Reading a nanobody's grip on the ribonuclease P protein, one candidate at a time

The ribonuclease P protein component, partner of a catalytic RNA that trims precursor tRNAs, is the target here, and the site in question poses a mixed chemical problem. An acidic loop lies near greasy patches of leucine, alanine and proline, and close by are a glutamate and a flexible, glycine-rich stretch with exposed backbone. What must a nanobody offer to suit all of these at once?

Both the structures and the binding outcomes below are computed, not measured in a laboratory. Each candidate is compared with the parent sequence, meaning the best design so far. Residues are counted sequentially along each chain, not by an antibody numbering scheme.

Target sequence: MKPSVLRKRSDFLAANKGLRVARPGFVLLARPNGLDDDAMRYGITVTKRIGNAVVRNRMKRRFRELLWANLPEHGLAGHDHVLIGRDGGIERDFTKLGEELRTALTRAHEGKGDPPRARRPRGKSTRK

Starting nanobody, the first parent sequence: QVQLVESGGGLVQAGDSLRLSCAASGRTRSTYADGWFRQALGKEREFVAVIFAKTGSTYYTDSVKGRFTISRDNAKNTVYLQMNSLKPEDTAVYYCARAIIIFNVDNVQPEDFDYWGQGTQVTVSS

Here is the predicted structure of the unmutated complex.
């Protein structure tokens, strides 16, 4: 089944609280979508830091192709999947990106997300 | 909505085996993890084992490795916990649980699970 596209900014923000698997070309985010079936959705975030509009649009197209090819068999049913573009993905080989996406999806299926990075809390701090 | 029903608990002697079953019913999803937790009298509920539906990968808490085996029958939508070489410290109420996603398999917590069974008592006498 072909996944549908995420449209709302709030759904992208919610995915940031989900499981995270970083790869050289992208970060995979995955979160249950709360829908009543195994429907999958996808989103792609490519910031201006990646490059100009030509570079960003090419990256978005390549990521879309990868998600369409891989989510039906390898995706997390009933989840939203967001790829966040990284510098390492700008010129990365398409076959290698596909392999890395499948690896990231396998890790997501097995609860092997990246640990949260240590951060200073904004506002209040209780650290001594 | 998912409903989980455990069975197979009972009173046994140390060294014996038991097999717990957890039958799932209700809406079926293809991405989830099923696990077993246990709670001894006066203690917190603790993780025992988990199996991931897509890959079949399993993970166990250290105290049960080599003695307990989690498995799944997809056709029956049932997960099992085979408990061998039982010890008195295995005495507890055993709970089946299902998670839509687990973020960190190295630190599995009850809060990671969305659906819970009512529990089945396992008592191991010395």
């Amino acid at each position: 089944m072909k996944p549908s596209v995420l449209r709302k900014r709030s759904d992208f923000l919610a995915a940031n609280k989900g499981l995270r698997v970083a790869r050289p070309g992208f970060v995979l985010l995955a979160r249950p979508n709360g829908l009543d079936d195994d429907a999958m959705r996808y989103g792609i975030t490519v910031t201006k830091r990646i490059g100009n509009a030509v570079v960003r649009n090419r990256m978005k197209r390549r990521f879309r192709e990868l998600l369409w090819a891989n989510l039906p068999e390898h995706g997390l049913a009933g989840h939203d999947h967001v790829l966040i573009g990284r510098d390492g993905g700008i010129e990365r080989d398409f076959t290698k990106l596909g392999e890395e996406l499948r690896t990231a999806l396998t890790r997501a299926h097995e609860g092997k997300g990246d640990p949260p990075r240590a951060r200073r809390p904004r506002g209040k701090s209780t650290r001594k | 909505q998912v409903q989980l029903v455990e069975s197979g608990g009972g009173l046994v002697q140390a060294g014996d085996s038991l097999r717990l079953s957890c039958a799932a019913s209700g809406r079926t999803r293809s991405t989830y993890a099923d696990g077993w937790f246990r709670q001894a009298l006066g203690k917190e509920r603790e993780f025992v084992a988990v199996i991931f539906a897509k890959t079949g990968s399993t993970y166990y808490t250290d105290s049960v490795k080599g003695r307990f085996t989690i498995s799944r029958d997809n056709a029956k939508n049932t997960v099992y916990l085979q408990m061998n070489s039982l010890k008195p410290e295995d005495t507890a109420v055993y709970y089946c649980a299902r998670a839509i996603i687990i973020f960190n398999v190295d630190n599995v917590q009850p809060e990671d699970f969305d659906y819970w069974g009512q529990g089945t008592q396992v008592t191991v006498s010395s």

True or false: with Thr31Arg in CDR1 and Ile101Leu in CDR3, the candidate no longer binds the target as well as the parent sequence?

Prediction: true, it binds far less well, so the parent stays. In the parent, Thr31 packs against the target's Leu76, Ala77 and His79 and hydrogen-bonds to the backbone of Ala77, while Ile101 packs on Leu19 and Pro32. The model finds no reliable placement for the new side chains. Arginine's bulk and charge may suit Thr31's snug spot poorly, but the two substitutions cannot be separated.

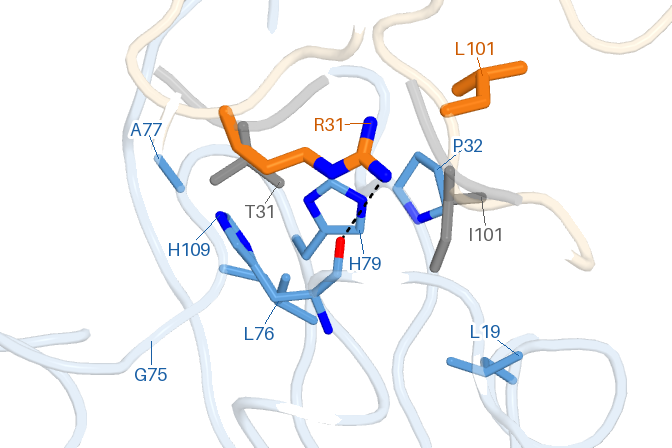
Close-up of Thr31Arg and Ile101Leu, with the old side chains gray, the new ones orange and target residues, including Leu19, Pro32, Leu76, Ala77 and His79, blue. These views use one predicted model apiece and draw its polar contacts as dashes; some don't hold up in repeat predictions, and the text doesn't count them.

Thr31Glu in CDR1 with Val105Leu in CDR3: keep or toss, binding-wise?

Prediction: toss; binding becomes far worse, and the parent is unchanged. Thr31 has the contacts just described. Val105 pairs backbone to backbone with the target's Gly111 and packs on it. Neither replacement can be placed with confidence, so what they do instead is unknown. Glutamate brings a charge to a mostly greasy pocket, a plausible but unproven part of the trouble.

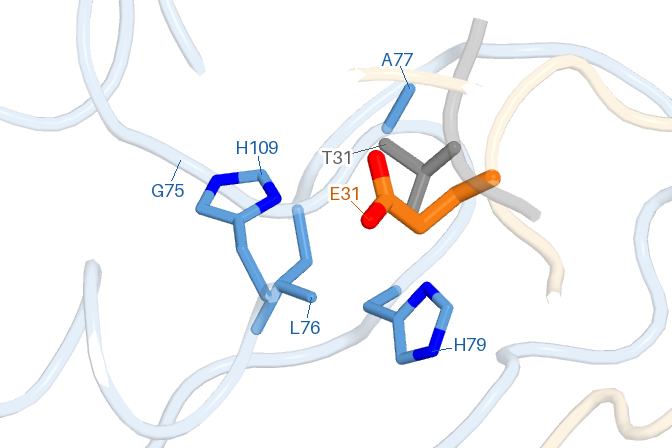
Close-up of Thr31Glu near the target's Leu76, Ala77 and His79.

Do Arg27Lys and Thr31Ile in CDR1, together with Lys54Gly in CDR2, confer improved recognition of the target?

Prediction: no, recognition is far worse, and none of the three is carried forward. Arg27 forms a salt bridge with the target's Asp36, and Lys54 hydrogen-bonds to the backbone of Glu73 and packs on His109. The new contacts are not resolved. Glycine has no side chain to replace lysine's reach, which may contribute, though the blame cannot be divided.

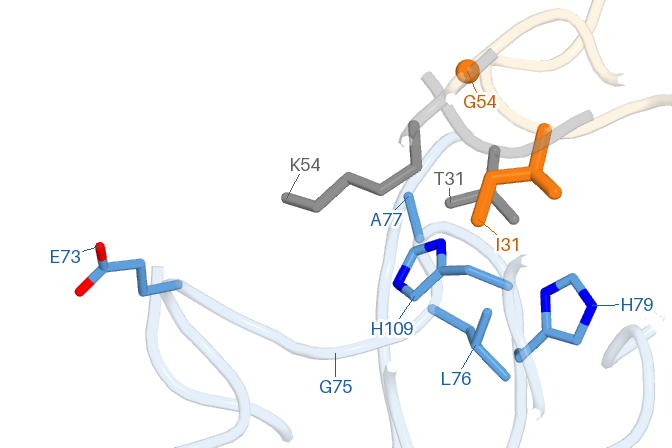
Close-up of Thr31Ile and Lys54Gly, with target residues including Glu73, Leu76, Ala77, His79 and His109.

Is the trio Arg27Gly in CDR1, Phe52Ile in CDR2 and Ile100Val in CDR3 an upgrade?

Prediction: no, a large downgrade in binding; the parent remains. Phe52 lies across the target's His109, Glu110 and Gly111, and Ile100 packs on Pro32. Again the model offers no trustworthy view of the replacements. All three are smaller than the residues they replace, so lost contact area is a reasonable inference, but no single change can be held responsible.

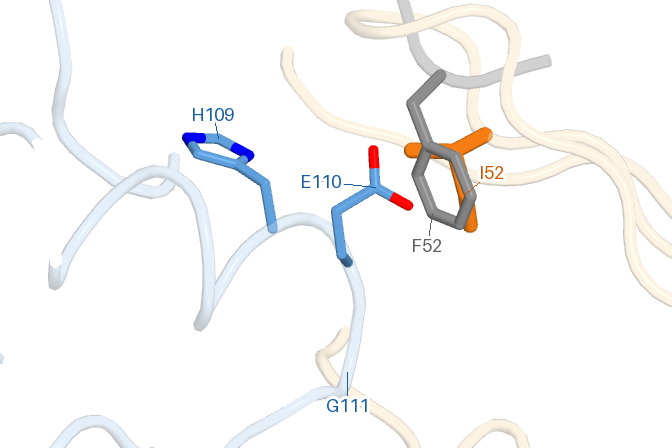
Close-up of Phe52Ile beside the target's His109, Glu110 and Gly111.

True or false: with Ile100Gln and Ile102Thr, both in CDR3, the candidate no longer binds as well as the parent sequence?

Prediction: false; it binds about as well, though with no gain to justify a new parent. Gln100 still packs on the target's Pro32, and Thr102 moves from Gly111 to Pro32. Nearby, the backbone of Ile101 gains a hydrogen bond to His79, while Ile101 loses Pro32 and Phe103 loses Gly18 and Leu19. These gains and losses may roughly cancel.

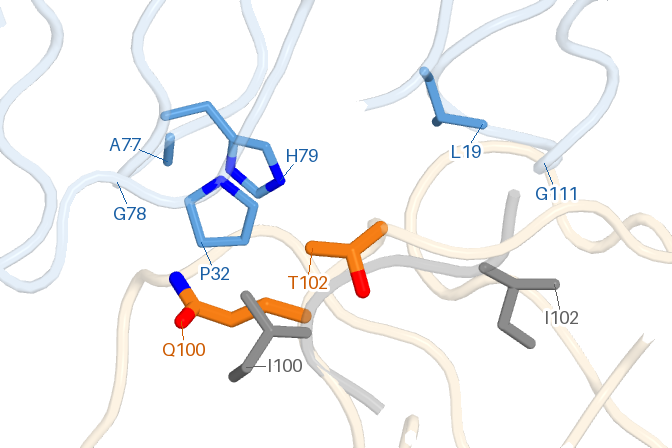
Close-up of Ile100Gln and Ile102Thr, with target residues including Leu19, Pro32, His79 and Gly111.

Ile100Leu in CDR3, alone: keep or toss, binding-wise?

Prediction: keep; binding improves by a large margin, and Leu100 enters the parent sequence. It still packs on the target's Pro32, and its backbone now hydrogen-bonds to His79. Arg29 gains hydrogen bonds to the backbones of Asn33 and Gly78, and Ile101 reaches Ala30. Leucine is as greasy as isoleucine but shaped differently, so the benefit may come from how the loop settles.

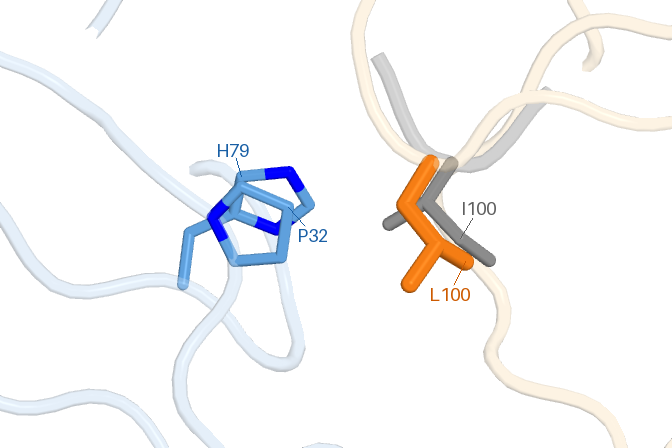
Close-up of Ile100Leu near the target's Pro32 and His79.

Does Asp112Asn, in CDR3, confer improved recognition of the target?

Prediction: no, recognition is far worse, so Asp112 stays for now. Neither residue steadily touches the target. Elsewhere, Arg29 loses its hydrogen bonds to the backbones of Asn33 and Gly78, and Leu100 loses Pro32, while Ile102 gains Leu76 and His79. The substitution removes a negative charge, but the contacts do not show how that would lead to these changes.

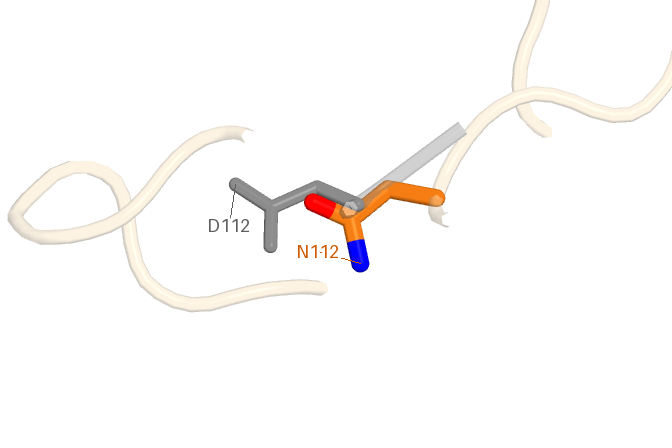
Close-up of Asp112Asn, with no target residue close enough to be drawn.

Is Phe52Arg, in CDR2, an upgrade?

Prediction: no, a large downgrade in binding, and Phe52 is retained. Phenylalanine packs on the target's His109, Glu110 and Gly111; arginine has no reliable modelled placement there. Although a positive charge might seem welcome beside Glu110, a plausible reading is that it does not make up for the lost greasy ring.

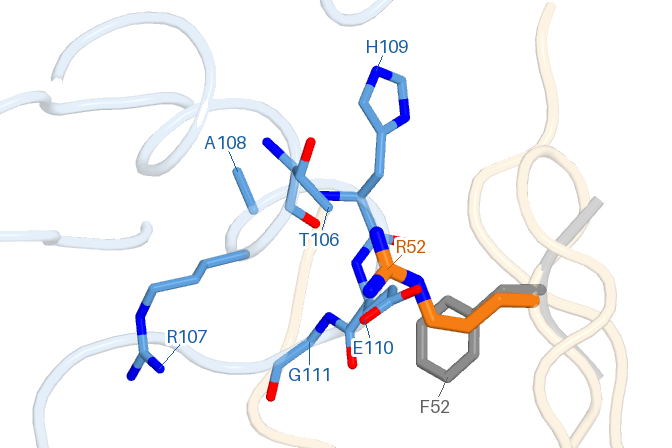
Close-up of Phe52Arg, the variant laid onto the parent's pose, with target residues including His109, Glu110 and Gly111.

True or false: with Arg29Tyr in CDR1 and Leu100Thr in CDR3, the candidate no longer binds as well as the parent sequence?

Prediction: true, it binds far less well, and the parent is kept. Arg29 had hydrogen bonds to the backbones of the target's Asn33, Leu35 and Gly78; Tyr29 instead hydrogen-bonds to and packs on Asp36. Thr100 still packs on Pro32 but loses the backbone hydrogen bond to His79. Threonine is smaller and less greasy than leucine, which may weaken the packing, but each substitution's share is unclear.

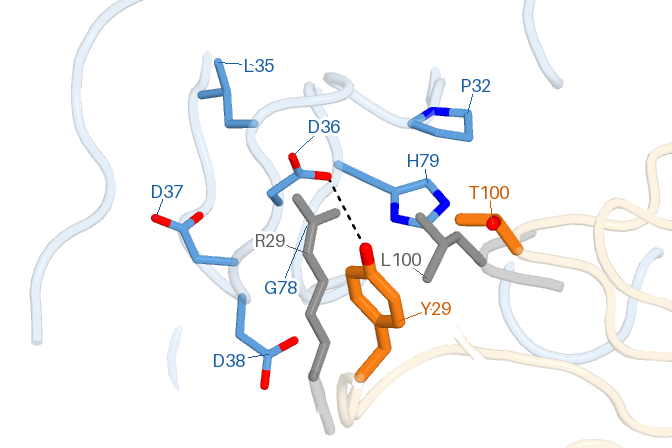
Close-up of Arg29Tyr and Leu100Thr, with target residues including Pro32, Leu35, Asp36 and His79.

Arg27Met in CDR1, Phe52Leu in CDR2 and Leu100Thr in CDR3: keep or toss, binding-wise?

Prediction: toss; binding is far worse and the parent stands. At stake are Arg27's salt bridge with the target's Asp36, Phe52's packing on His109, Glu110 and Gly111, and Leu100's contacts with Pro32 and His79. The new contacts cannot be read. Methionine cannot form a salt bridge, one possible cost among three changes made together.

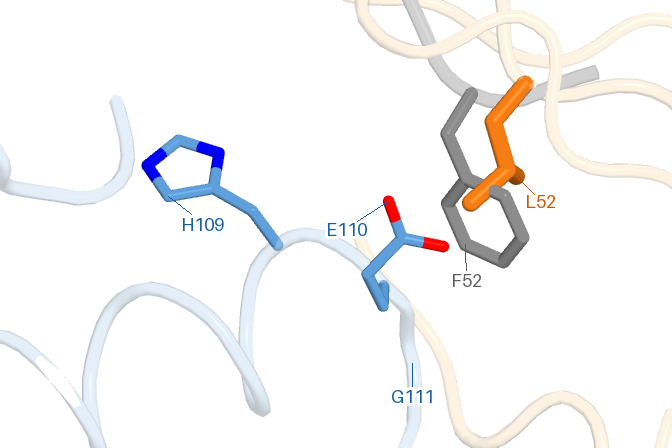
Close-up of Phe52Leu beside the target's His109, Glu110 and Gly111.

Does Phe52Tyr, in CDR2, confer improved recognition of the target?

Prediction: no, recognition is far worse, and Phe52 stays. Tyr52 keeps the packing on the target's His109 and Glu110 and gains a hydrogen bond to the backbone of Glu110, but no longer packs on Gly111. The whole pose shifts: Arg27 loses its salt bridge with Asp36, and Arg29 its bond to the backbone of Asn33. Perhaps the added polar hydroxyl is poorly accommodated; an aromatic ring alone is evidently not enough for the model.

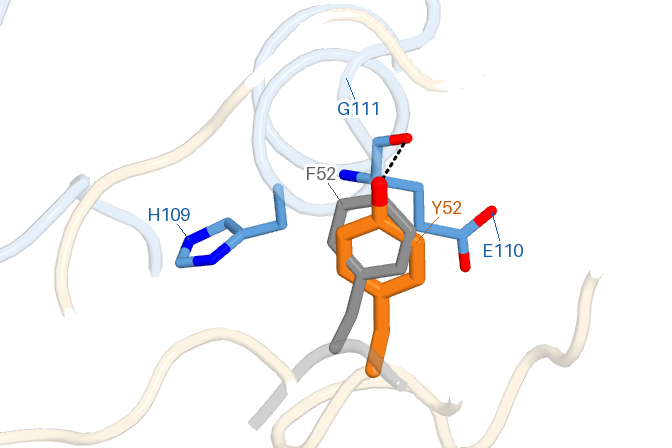
Close-up of Phe52Tyr with the target's His109, Glu110 and Gly111.

Is Ser57Asp, in CDR2, an upgrade?

Prediction: no, a large downgrade in binding, so Ser57 remains. Serine hydrogen-bonds to the target's Glu110 and packs on it, whereas aspartate places a second negative charge nearby. Thr55 loses its contacts with Glu110, and Lys54 its hydrogen bond to the backbone of Glu73. Repulsion between like charges is the likely reason.

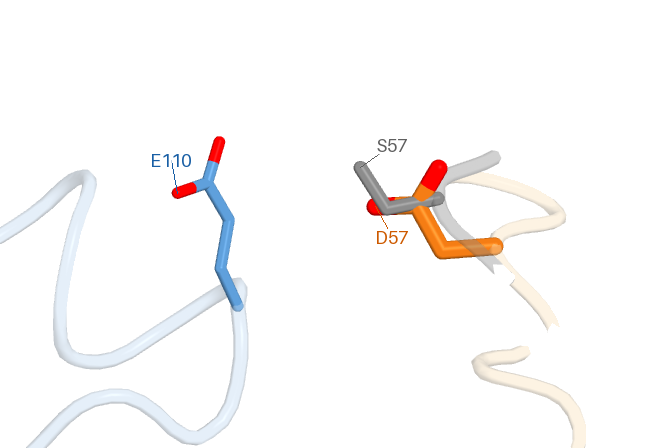
Close-up of Ser57Asp beside the target's Glu110.

True or false: with Lys54Met and Thr55Ile, neighbors in CDR2, the candidate no longer binds as well as the parent sequence?

Prediction: true, it binds plainly less well; the parent keeps both residues. Met54 loses lysine's hydrogen bond to the backbone of the target's Glu73 and its packing on His109. Ile55 packs on His109 and Glu110 but gives up threonine's hydrogen bond to Glu110. Both new side chains are greasy and cannot replace those polar links, a likely cost of the pair.

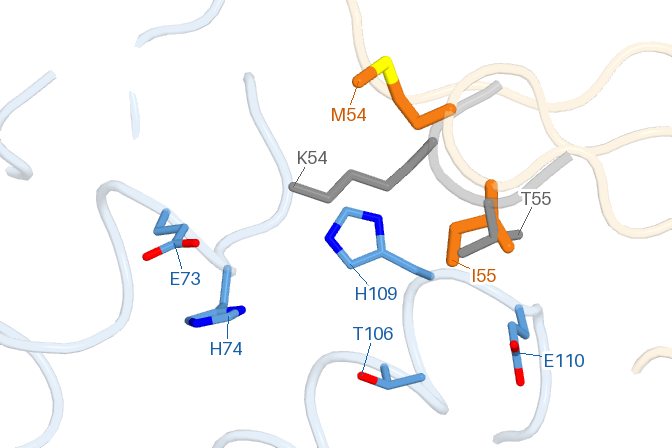
Close-up of Lys54Met and Thr55Ile, with target residues including Glu73, His109 and Glu110.

Ile101His, Val105Ile and Asp112Asn, all in CDR3: keep or toss, binding-wise?

Prediction: keep; binding is far better, and all three join the parent sequence. His101 retains only Pro32 of Ile101's packing partners on the target. Ile105 keeps its backbone pairing with Gly111 and adds packing on Lys112, while Asn112 still has no steady contact. The pose shifts: Tyr32 now packs on Leu76 and hydrogen-bonds to the backbones of Ala108 and His109, although Arg27 loses its salt bridge with Asp36. Ile105's larger side chain may help, but the credit belongs to the set.

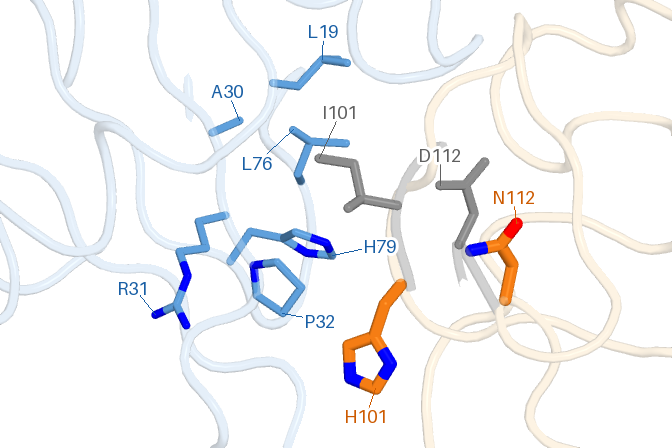
Close-up of Ile101His and Asp112Asn, with target residues including Leu19, Ala30, Pro32, Leu76 and His79.

Does Thr55Gly, in CDR2, confer improved recognition of the target?

Prediction: no, recognition is plainly worse, and Thr55 stays. Glycine loses both the hydrogen bond to the target's Glu110 and the packing on it. Asn104 gains contacts with Gly113 and the backbone of Asp114, but Tyr32 loses its bond to the backbone of His109. The simplest inference is that glycine has no side chain with which to engage Glu110.

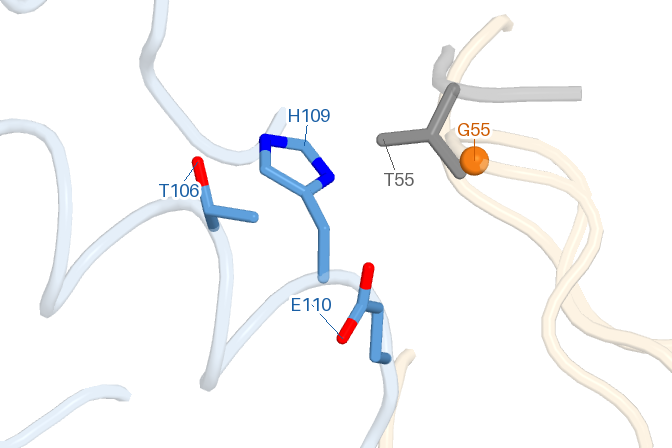
Close-up of Thr55Gly near the target's Thr106, His109 and Glu110.

Is the pair Val108Ile and Gln109Arg, in CDR3, an upgrade?

Prediction: yes, a plain upgrade in binding, and both substitutions are carried forward. Neither position steadily touches the target before or after. Elsewhere, Arg29 gains a salt bridge with the target's Asp36 and Ile102 packs on Ala108, while Ser57 loses its hydrogen bond to Glu110. The new pairing of opposite charges may help, but the contacts do not explain how these two substitutions bring it about.

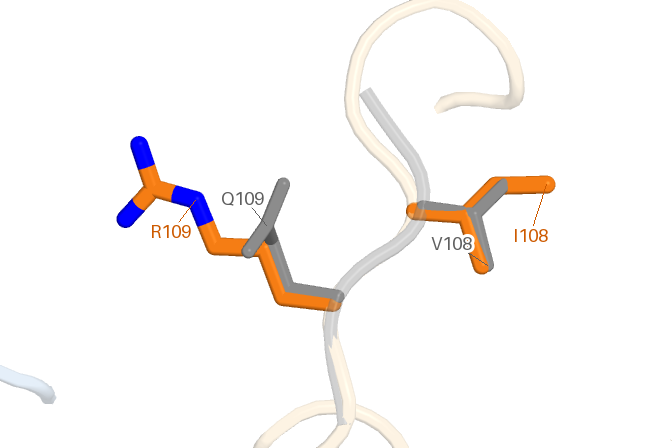
Close-up of Val108Ile and Gln109Arg, the old binder laid onto the new pose, with no target residue close enough to be drawn.

This candidate is the overall best, predicted to bind far better than the starting nanobody. It carries Ile100Leu, Ile101His, Val105Ile, Val108Ile, Gln109Arg and Asp112Asn.

Best design: QVQLVESGGGLVQAGDSLRLSCAASGRTRSTYADGWFRQALGKEREFVAVIFAKTGSTYYTDSVKGRFTISRDNAKNTVYLQMNSLKPEDTAVYYCARALHIFNIDNIRPENFDYWGQGTQVTVSS

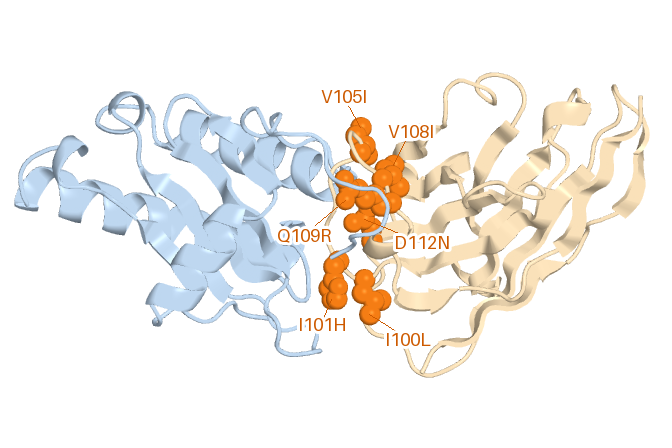
The whole final complex, with the target pale blue, the binder pale orange and the side chains that differ from the start shown as orange spheres.

What, then, does this target want from a binder? The predictions favor phenylalanine at binder position 52, against the target's His109, Glu110 and Gly111. Arginine and tyrosine each fail there alone; isoleucine and leucine fail only in company, so their case is less certain.

Around Glu110, small, uncharged polar side chains look best: Thr55 and Ser57. Avoid aspartate at 57 and glycine at 55. Lysine at 54 links to the backbone of Glu73, and its losses to glycine and methionine come only in combinations.

Near the acidic loop, the final model uses Arg29 against Asp36 and Asp37, and Ser30 against Asp38. A positive charge at 29 makes sense, though its only replacement was tested with another change. Arg27's salt bridge seems dispensable, since a much better candidate loses it.

For the greasy patch, Ile102 reaches Leu19, Ala30, Leu76, His79 and Ala108, and Tyr32 adds packing on Leu76 and His109. Leucine at 100 helps by itself. Histidine at 101 and isoleucine at 105 succeed as part of a set, so their separate worth is open. Every replacement of Thr31 fails, but always alongside other changes.

Lastly, respect context. Asp112Asn is unfavorable alone in one parent, yet belongs to a successful trio, and positions that never touch the target can still alter the predicted grip.